The target is a bacterial acyl carrier protein.

Target sequence: MSRDDLIQKLIELASKRFERPAAELAPDADFFEKLGIDSFQAMELMTDLEEEFDIEIPDYELQGVNTFTKLAEVIEPRL

Starting nanobody, numbered sequentially along the chain: EVQLVESGGGLVQAGGSLRLSCAASGSISGIIEMGWYRQAPGKQRVVVASILSDGITKYSNSVKGRFTISRDNAKNTVYLQMNSLKPEDTAVYYCWLALSYHNMYWGQGTQVTVSS

Co-folded model of the target and the binder:
Amino acid sequence: MSRDDLIQKLIELASKRFERPAAELAPDADFFEKLGIDSFQAMELMTDLEEEFDIEIPDYELQGVNTFTKLAEVIEPRL
Amino acid sequence: EVQLVESGGGLVQAGGSLRLSCAASGSISGIIEMGWYRQAPGKQRVVVASILSDGITKYSNSVKGRFTISRDNAKNTVYLQMNSLKPEDTAVYYCWLALSYHNMYWGQGTQVTVSS
Repeated sequence: MSRDDLIQKLIELASKRFERPAAELAPDADFFEKLGIDSFQAMELMTDLEEEFDIEIPDYELQGVNTFTKLAEVIEPRL
Repeated sequence: EVQLVESGGGLVQAGGSLRLSCAASGSISGIIEMGWYRQAPGKQRVVVASILSDGITKYSNSVKGRFTISRDNAKNTVYLQMNSLKPEDTAVYYCWLALSYHNMYWGQGTQVTVSS
């Protein structure tokens, strides 16, 4: 799956989890400052994506991950 | 740089209680959110609870009414009071904190084991 396809899949998962239109979830927008997603919601999303892709993401790799584009960069090597 | 140290885990019988603590140290300029997640062997991580700097709390449905999160801002410490414990609560419990949108830190975890 391409990087862009992965980013779109992550946005769709987040759209479903947060009940927000996918169009509001810009790939390079900061989760917390721009999109209003808090840490609890971000951790819920991490659980959803680990289940969806059947992967485990170490906590230290999530340091500084605050956009869907950056999240895709962490996930892609584990697919 | 921030370090998180969890404590208070252990072995307890079903129906019992434990209180977890997580103390933050290092270069702390304000904590906007602290929380707990847990992970049992072979299972996905599950968010348990969080608390914002203004005191607003959130809980997963599986722990509502049994667990209480609180914080001591003067000590940069978050607590998780766990009551009415069940074998299903057995996991490693990790704390986290957020200083800003890109400054999140995680602890190393504390084992909680609930025997039937």

All structures and binding outcomes described here are computed predictions, not experimental measurements.

## Variant 1: K58Y, Y59D

In the binder's CDR2, K58 forms a salt bridge with target D38 and rests against target F40, which Y59 only grazes. The variant shows a large predicted loss against the parent sequence and cannot be placed reliably. Removing a positive charge and adding a negative one probably suits this acidic surface poorly.

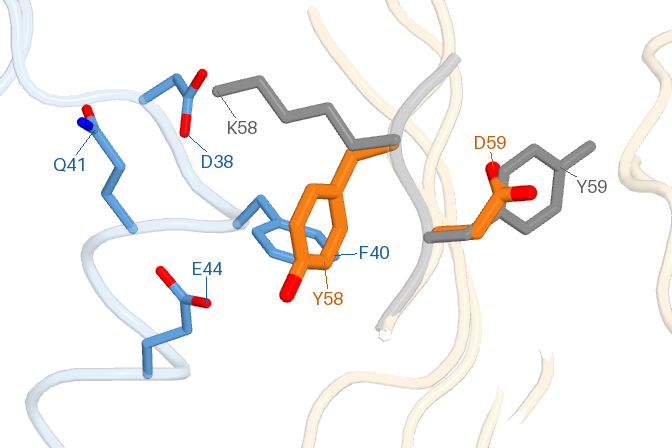
K58Y and Y59D overlaid on the parent pose near target D38, F40 and Q41, with old side chains gray, new ones orange and target residues blue. Throughout, dashed lines are the polar contacts of just the one model drawn; the discussion ignores those that don't recur across predictions.

## Variant 2: I28T, K58R

Binder I28 in CDR1 has no persistent contact, while K58 pairs with target D38. Predicted binding is reduced, and the pose is uncertain. Arginine preserves the charge, so the parent's contacts offer no clear explanation.

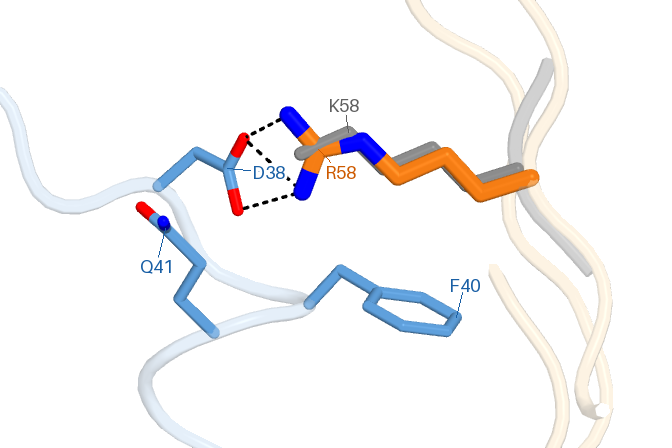
K58R beside target D38, F40 and Q41.

## Variant 3: S50P, K58M

Both CDR2 residues lie against target F40, and K58 also bridges to target D38. This variant is a poorer predicted binder, with no dependable pose. Methionine cannot form the salt bridge, and proline may distort the binder's backbone.

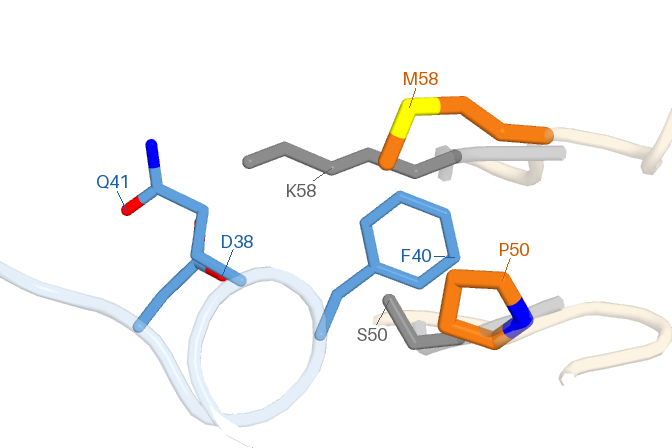
K58M and S50P near target D38, F40 and Q41.

## Variant 4: S50G, K58H, W96S, Y101T

Besides the two CDR2 contacts with target F40, these mutations alter CDR3, where W96 covers target S39 and M43, and Y101 touches target E33. The variant scores far below the parent sequence, and its placement is unresolved. Losing both aromatic bulk and a dependable positive charge is a plausible cause.

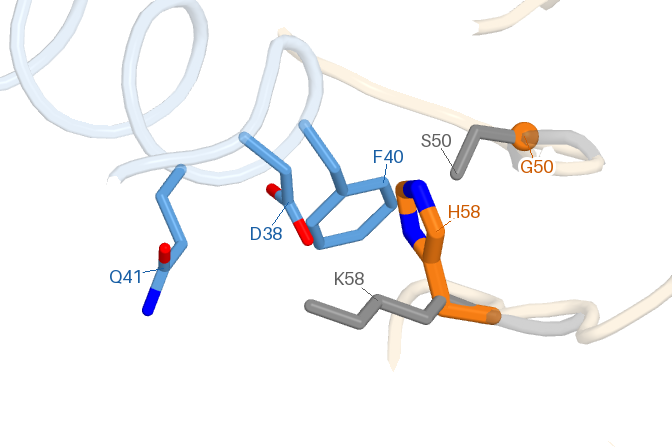
K58H and S50G overlaid on the parent pose near target D38, F40 and Q41.

## Variant 5: Y59V, M104H

Binder Y59 brushes target F40, and M104 in CDR3 sits against target S39. The result is a predicted loss with no reliable pose. Histidine may fit less well than flexible methionine, or valine may give CDR2 less support.

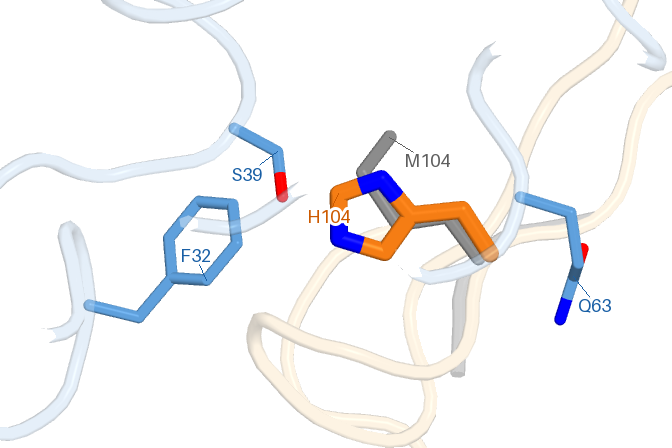
M104H overlaid on the parent pose near target F32, S39 and Q63.

## Variant 6: L52H, K58R, S100D, Y101N

Binder L52 in CDR2 and S100 in CDR3 make no lasting contacts. K58 engages target D38 and F40, and Y101 touches target E33. Predicted binding is greatly improved, and this variant becomes the parent sequence.

H52 hydrogen-bonds to target D38, while R58 keeps the salt bridge and lies along target D38, F40 and Q41. Binder D100 and N101 stay clear of the target, H102 gains target F32, and framework R45 loses its salt bridge to target D59. A second polar partner for D38 probably helps, but no mutation is isolated, and K58R also appeared in a predicted loss in variant 2.

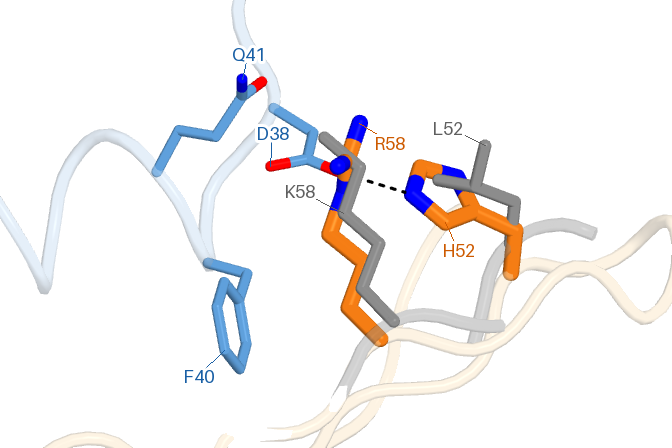
K58R and L52H beside target D38, F40 and Q41.

## Variant 7: S50R, W96A

Binder S50 contacts target F40, and W96 now covers target S39 and F40. A large predicted loss follows, with no trustworthy pose. Arginine may crowd F40, while alanine removes most of the tryptophan's packing surface.

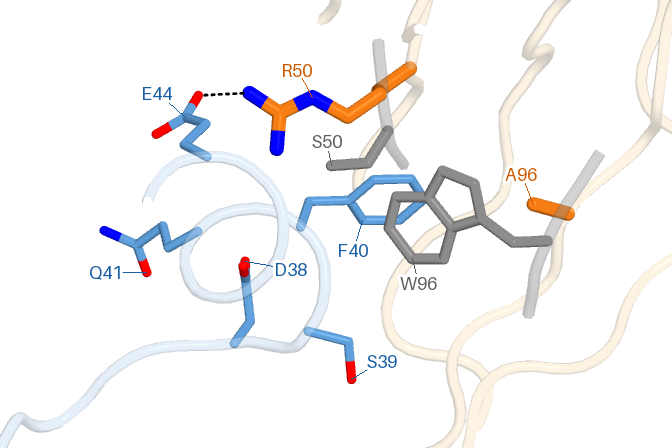
S50R and W96A near target D38, S39, F40 and Q41.

## Variant 8: I56D, N101Y

Neither I56 in CDR2 nor N101 in CDR3 holds a stable contact. The variant scores below the parent sequence. Y101 reaches target F32 and E33, and the R45 bridge to target D59 returns, but binder H52 loses its hold on target D38. Although D56 makes no lasting contact, its charge may be unfavorable near an acidic target.

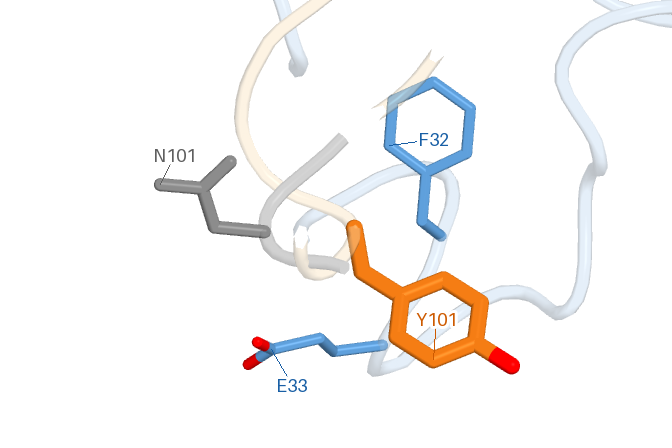
N101Y beside target F32 and E33.

## Variant 9: R58I, Y59F, N103L, Y105K

Binder R58 bridges to target D38 and contacts target F40 and Q41, while Y59 skims F40. In CDR3, N103 grazes target G64 and Y105 rests on target Q63. Predicted binding is reduced. I58 retains only F40, and F59, L103 and K105 make marginal contacts. The missing salt bridge and weaker packing against Q63 are likely contributors.

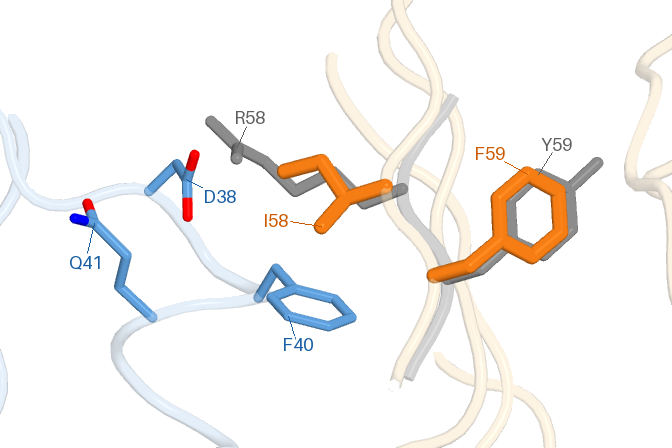
R58I and Y59F near target D38, F40 and Q41.

## Variant 10: E33Y, R58V

The binder's E33 in CDR1 hydrogen-bonds to target S39 and the backbone of target S39 and F40, despite lying near the like charge of target D38, which R58 pairs with. The variant is a much poorer predicted binder and has no settled pose. Losing these polar contacts probably outweighs any relief of repulsion.

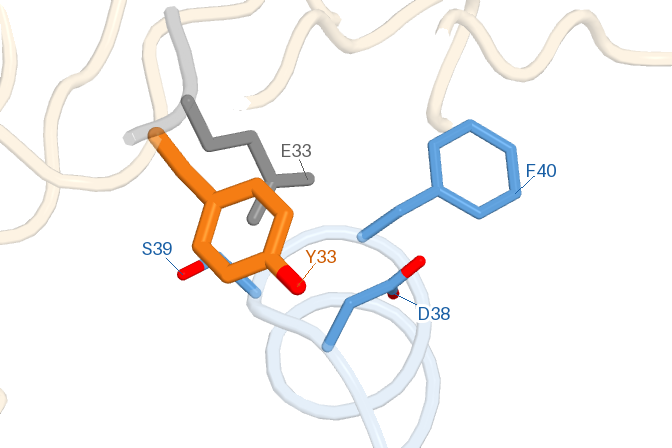
Binder E33Y near target D38, S39 and F40.

## Variant 11: S50I, D100E

Binder S50 touches only target F40, and D100 has no regular partner. The variant gives a predicted gain and becomes the parent sequence. I50 spans target D38, S39 and F40, while E100 remains free. Binder R45 and W96 gain hydrogen bonds to target T47 and S39, respectively, and binder E33 loses its bond to the target's F40 backbone. Isoleucine probably fills space that serine left open.

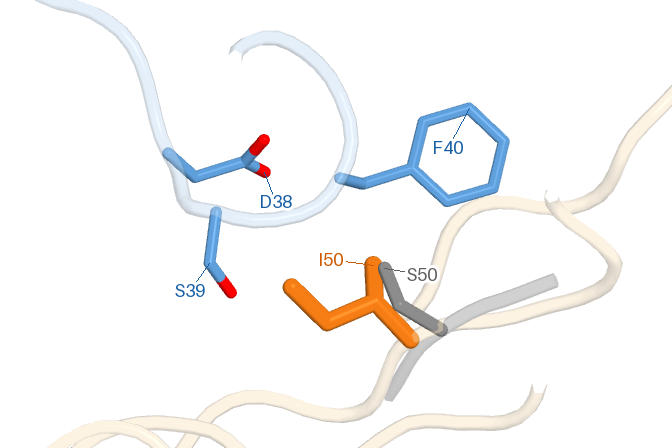
S50I beside target D38, S39 and F40.

## Variant 12: A98G, Y105D

In CDR3, A98 lightly touches target S39 and Y105 lies against target Q63. The variant scores far below the parent sequence. G98 still grazes S39, but D105 only brushes Q63, and binder R45 loses its hydrogen bond to target T47. Replacing a ring with an acid may weaken packing and add repulsion, while glycine may loosen the loop.

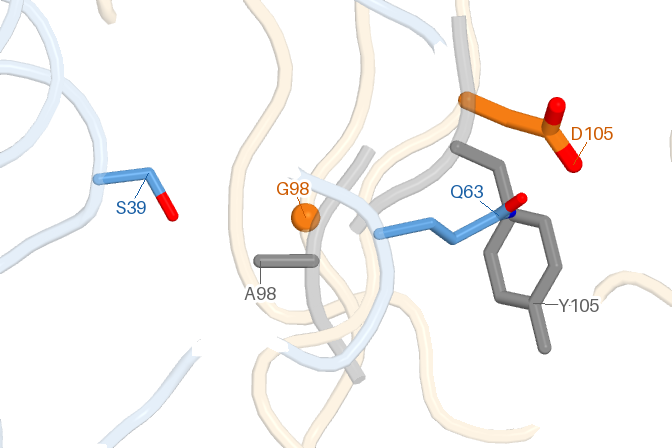
Y105D and A98G near target Q63 and S39.

## Variant 13: I50S, R58K

These mutations restore two starting residues, where I50 covers target D38 through F40 and R58 contacts target D38, F40 and Q41. The outcome is a predicted loss. S50 touches only F40, and K58 keeps the salt bridge and F40 but misses Q41. Because the charge is preserved, packing by the larger pair appears to matter.

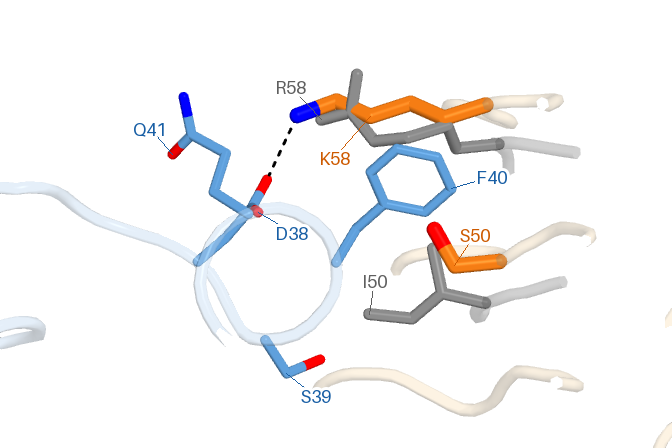
R58K and I50S beside target D38, S39, F40 and Q41.

## Variant 14: I56S, Y105F

Binder I56 has no consistent contact, and Y105 rests on target Q63. This variant is a better predicted binder and is carried forward. F105 keeps the Q63 contact, suggesting that the hydroxyl is dispensable, and S56 stays off the target. Binder H52 loses packing against target D38 but keeps its hydrogen bond. These contacts do not explain the gain.

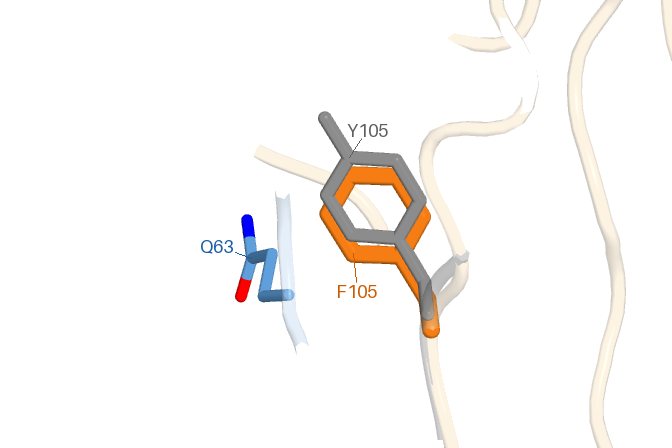
Y105F beside target Q63.

## Variant 15: E33L, Y59T

Binder E33 hydrogen-bonds to the side chain and backbone of target S39, and Y59 skims target F40. Predicted binding is sharply reduced, leaving the pose uncertain. Leucine cannot accept those hydrogen bonds, a likely cost, though removing the ring at binder position 59 may also contribute.

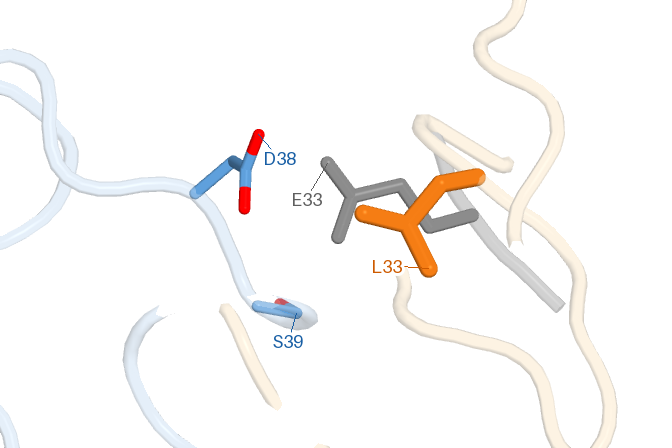
Binder E33L near target D38 and S39.

## Variant 16: H52K, R58N, Y59A, H102F

Binder H52 and R58 both hold target D38, Y59 grazes target F40, and H102 in CDR3 contacts target F32. The variant shows a large predicted loss and cannot be positioned with confidence. Replacing both partners of D38 is a plausible cause, and the effect of H102F cannot be separated.

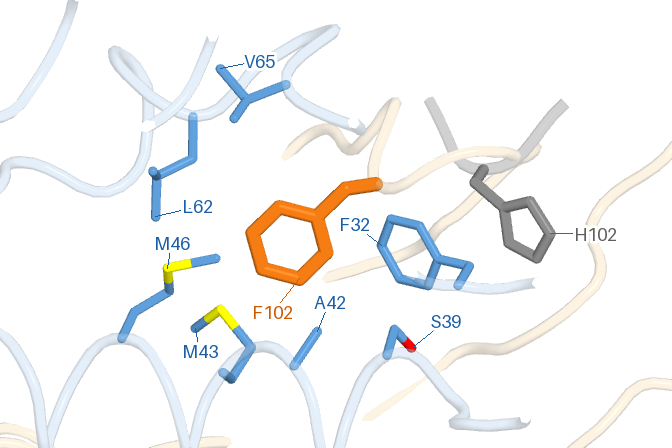
H102F overlaid on the parent pose near target F32, S39, M43 and L62.

## Variant 17: R58S, Y59L

Binder R58 pairs with target D38 and lies along target F40 and Q41, while Y59 is at the edge of F40. The variant scores far below the parent sequence. S58 only brushes F40, L59 loses contact, and binder I50 no longer reaches target S39. Serine lacks arginine's charge and length, which probably accounts for much of the loss.

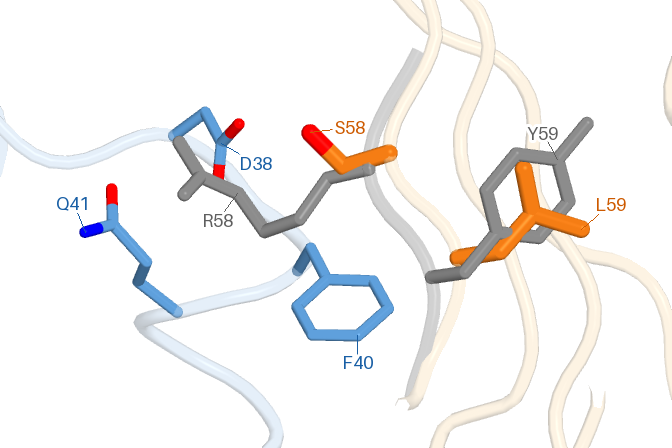
R58S and Y59L near target D38, F40 and Q41.

## Variant 18: Y59F, N101R

Binder Y59 lightly touches target F40, and N101 has no lasting partner. Predicted binding is improved, and both mutations are kept. F59 still grazes F40, R101 makes no persistent contact, and binder N103 loses a hydrogen bond to the backbone of target G64. The contacts do not explain the gain, although added positive charge may suit the acidic target.

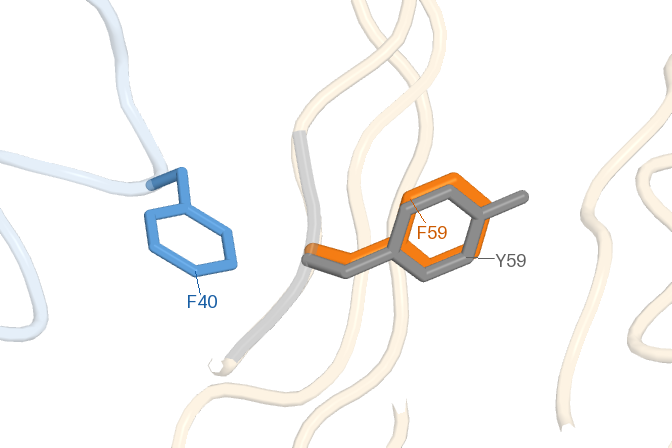
Y59F beside target F40.

## Overall design and target preferences

Variant 18 is the best design and a far better predicted binder than the start, with a confidently modelled interface. It carries S50I, L52H, I56S, K58R, Y59F, S100E, Y101R and Y105F.

Final sequence: EVQLVESGGGLVQAGGSLRLSCAASGSISGIIEMGWYRQAPGKQRVVVAIIHSDGSTRFSNSVKGRFTISRDNAKNTVYLQMNSLKPEDTAVYYCWLALERHNMFWGQGTQVTVSS

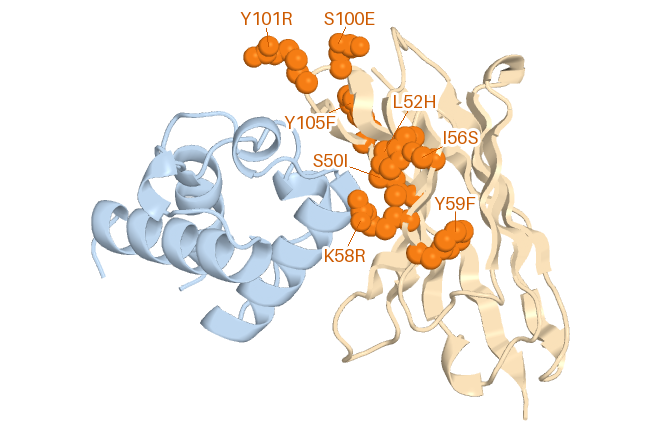
The final complex, with the target pale blue, the binder pale orange and side chains that differ from the start shown as orange spheres.

The predictions favor a binder that surrounds target D38, S39 and F40. On the binder, this means a long, positive arginine at 58, a hydrogen-bonding histidine at 52, a hydrophobic isoleucine at 50, a hydrogen-bond-accepting glutamate at 33 and a broad tryptophan at 96. An aromatic ring is favored at 105, against target Q63, and at 59 despite its slight contact.

The unmutated framework supplies much of the remaining modelled interface. Binder Y37 and V47 cover target M43, R45 engages target T47 and E50, and W106 lies against target D59, Y60, L62 and Q63.

The predictions disfavor removing the positive charge at binder position 58, replacing binder E33 with a hydrophobic residue, shrinking W96, and placing acids at binder positions 56, 59 or 105. Every variant combines mutations, so these preferences are inferred from patterns and not from isolated substitutions.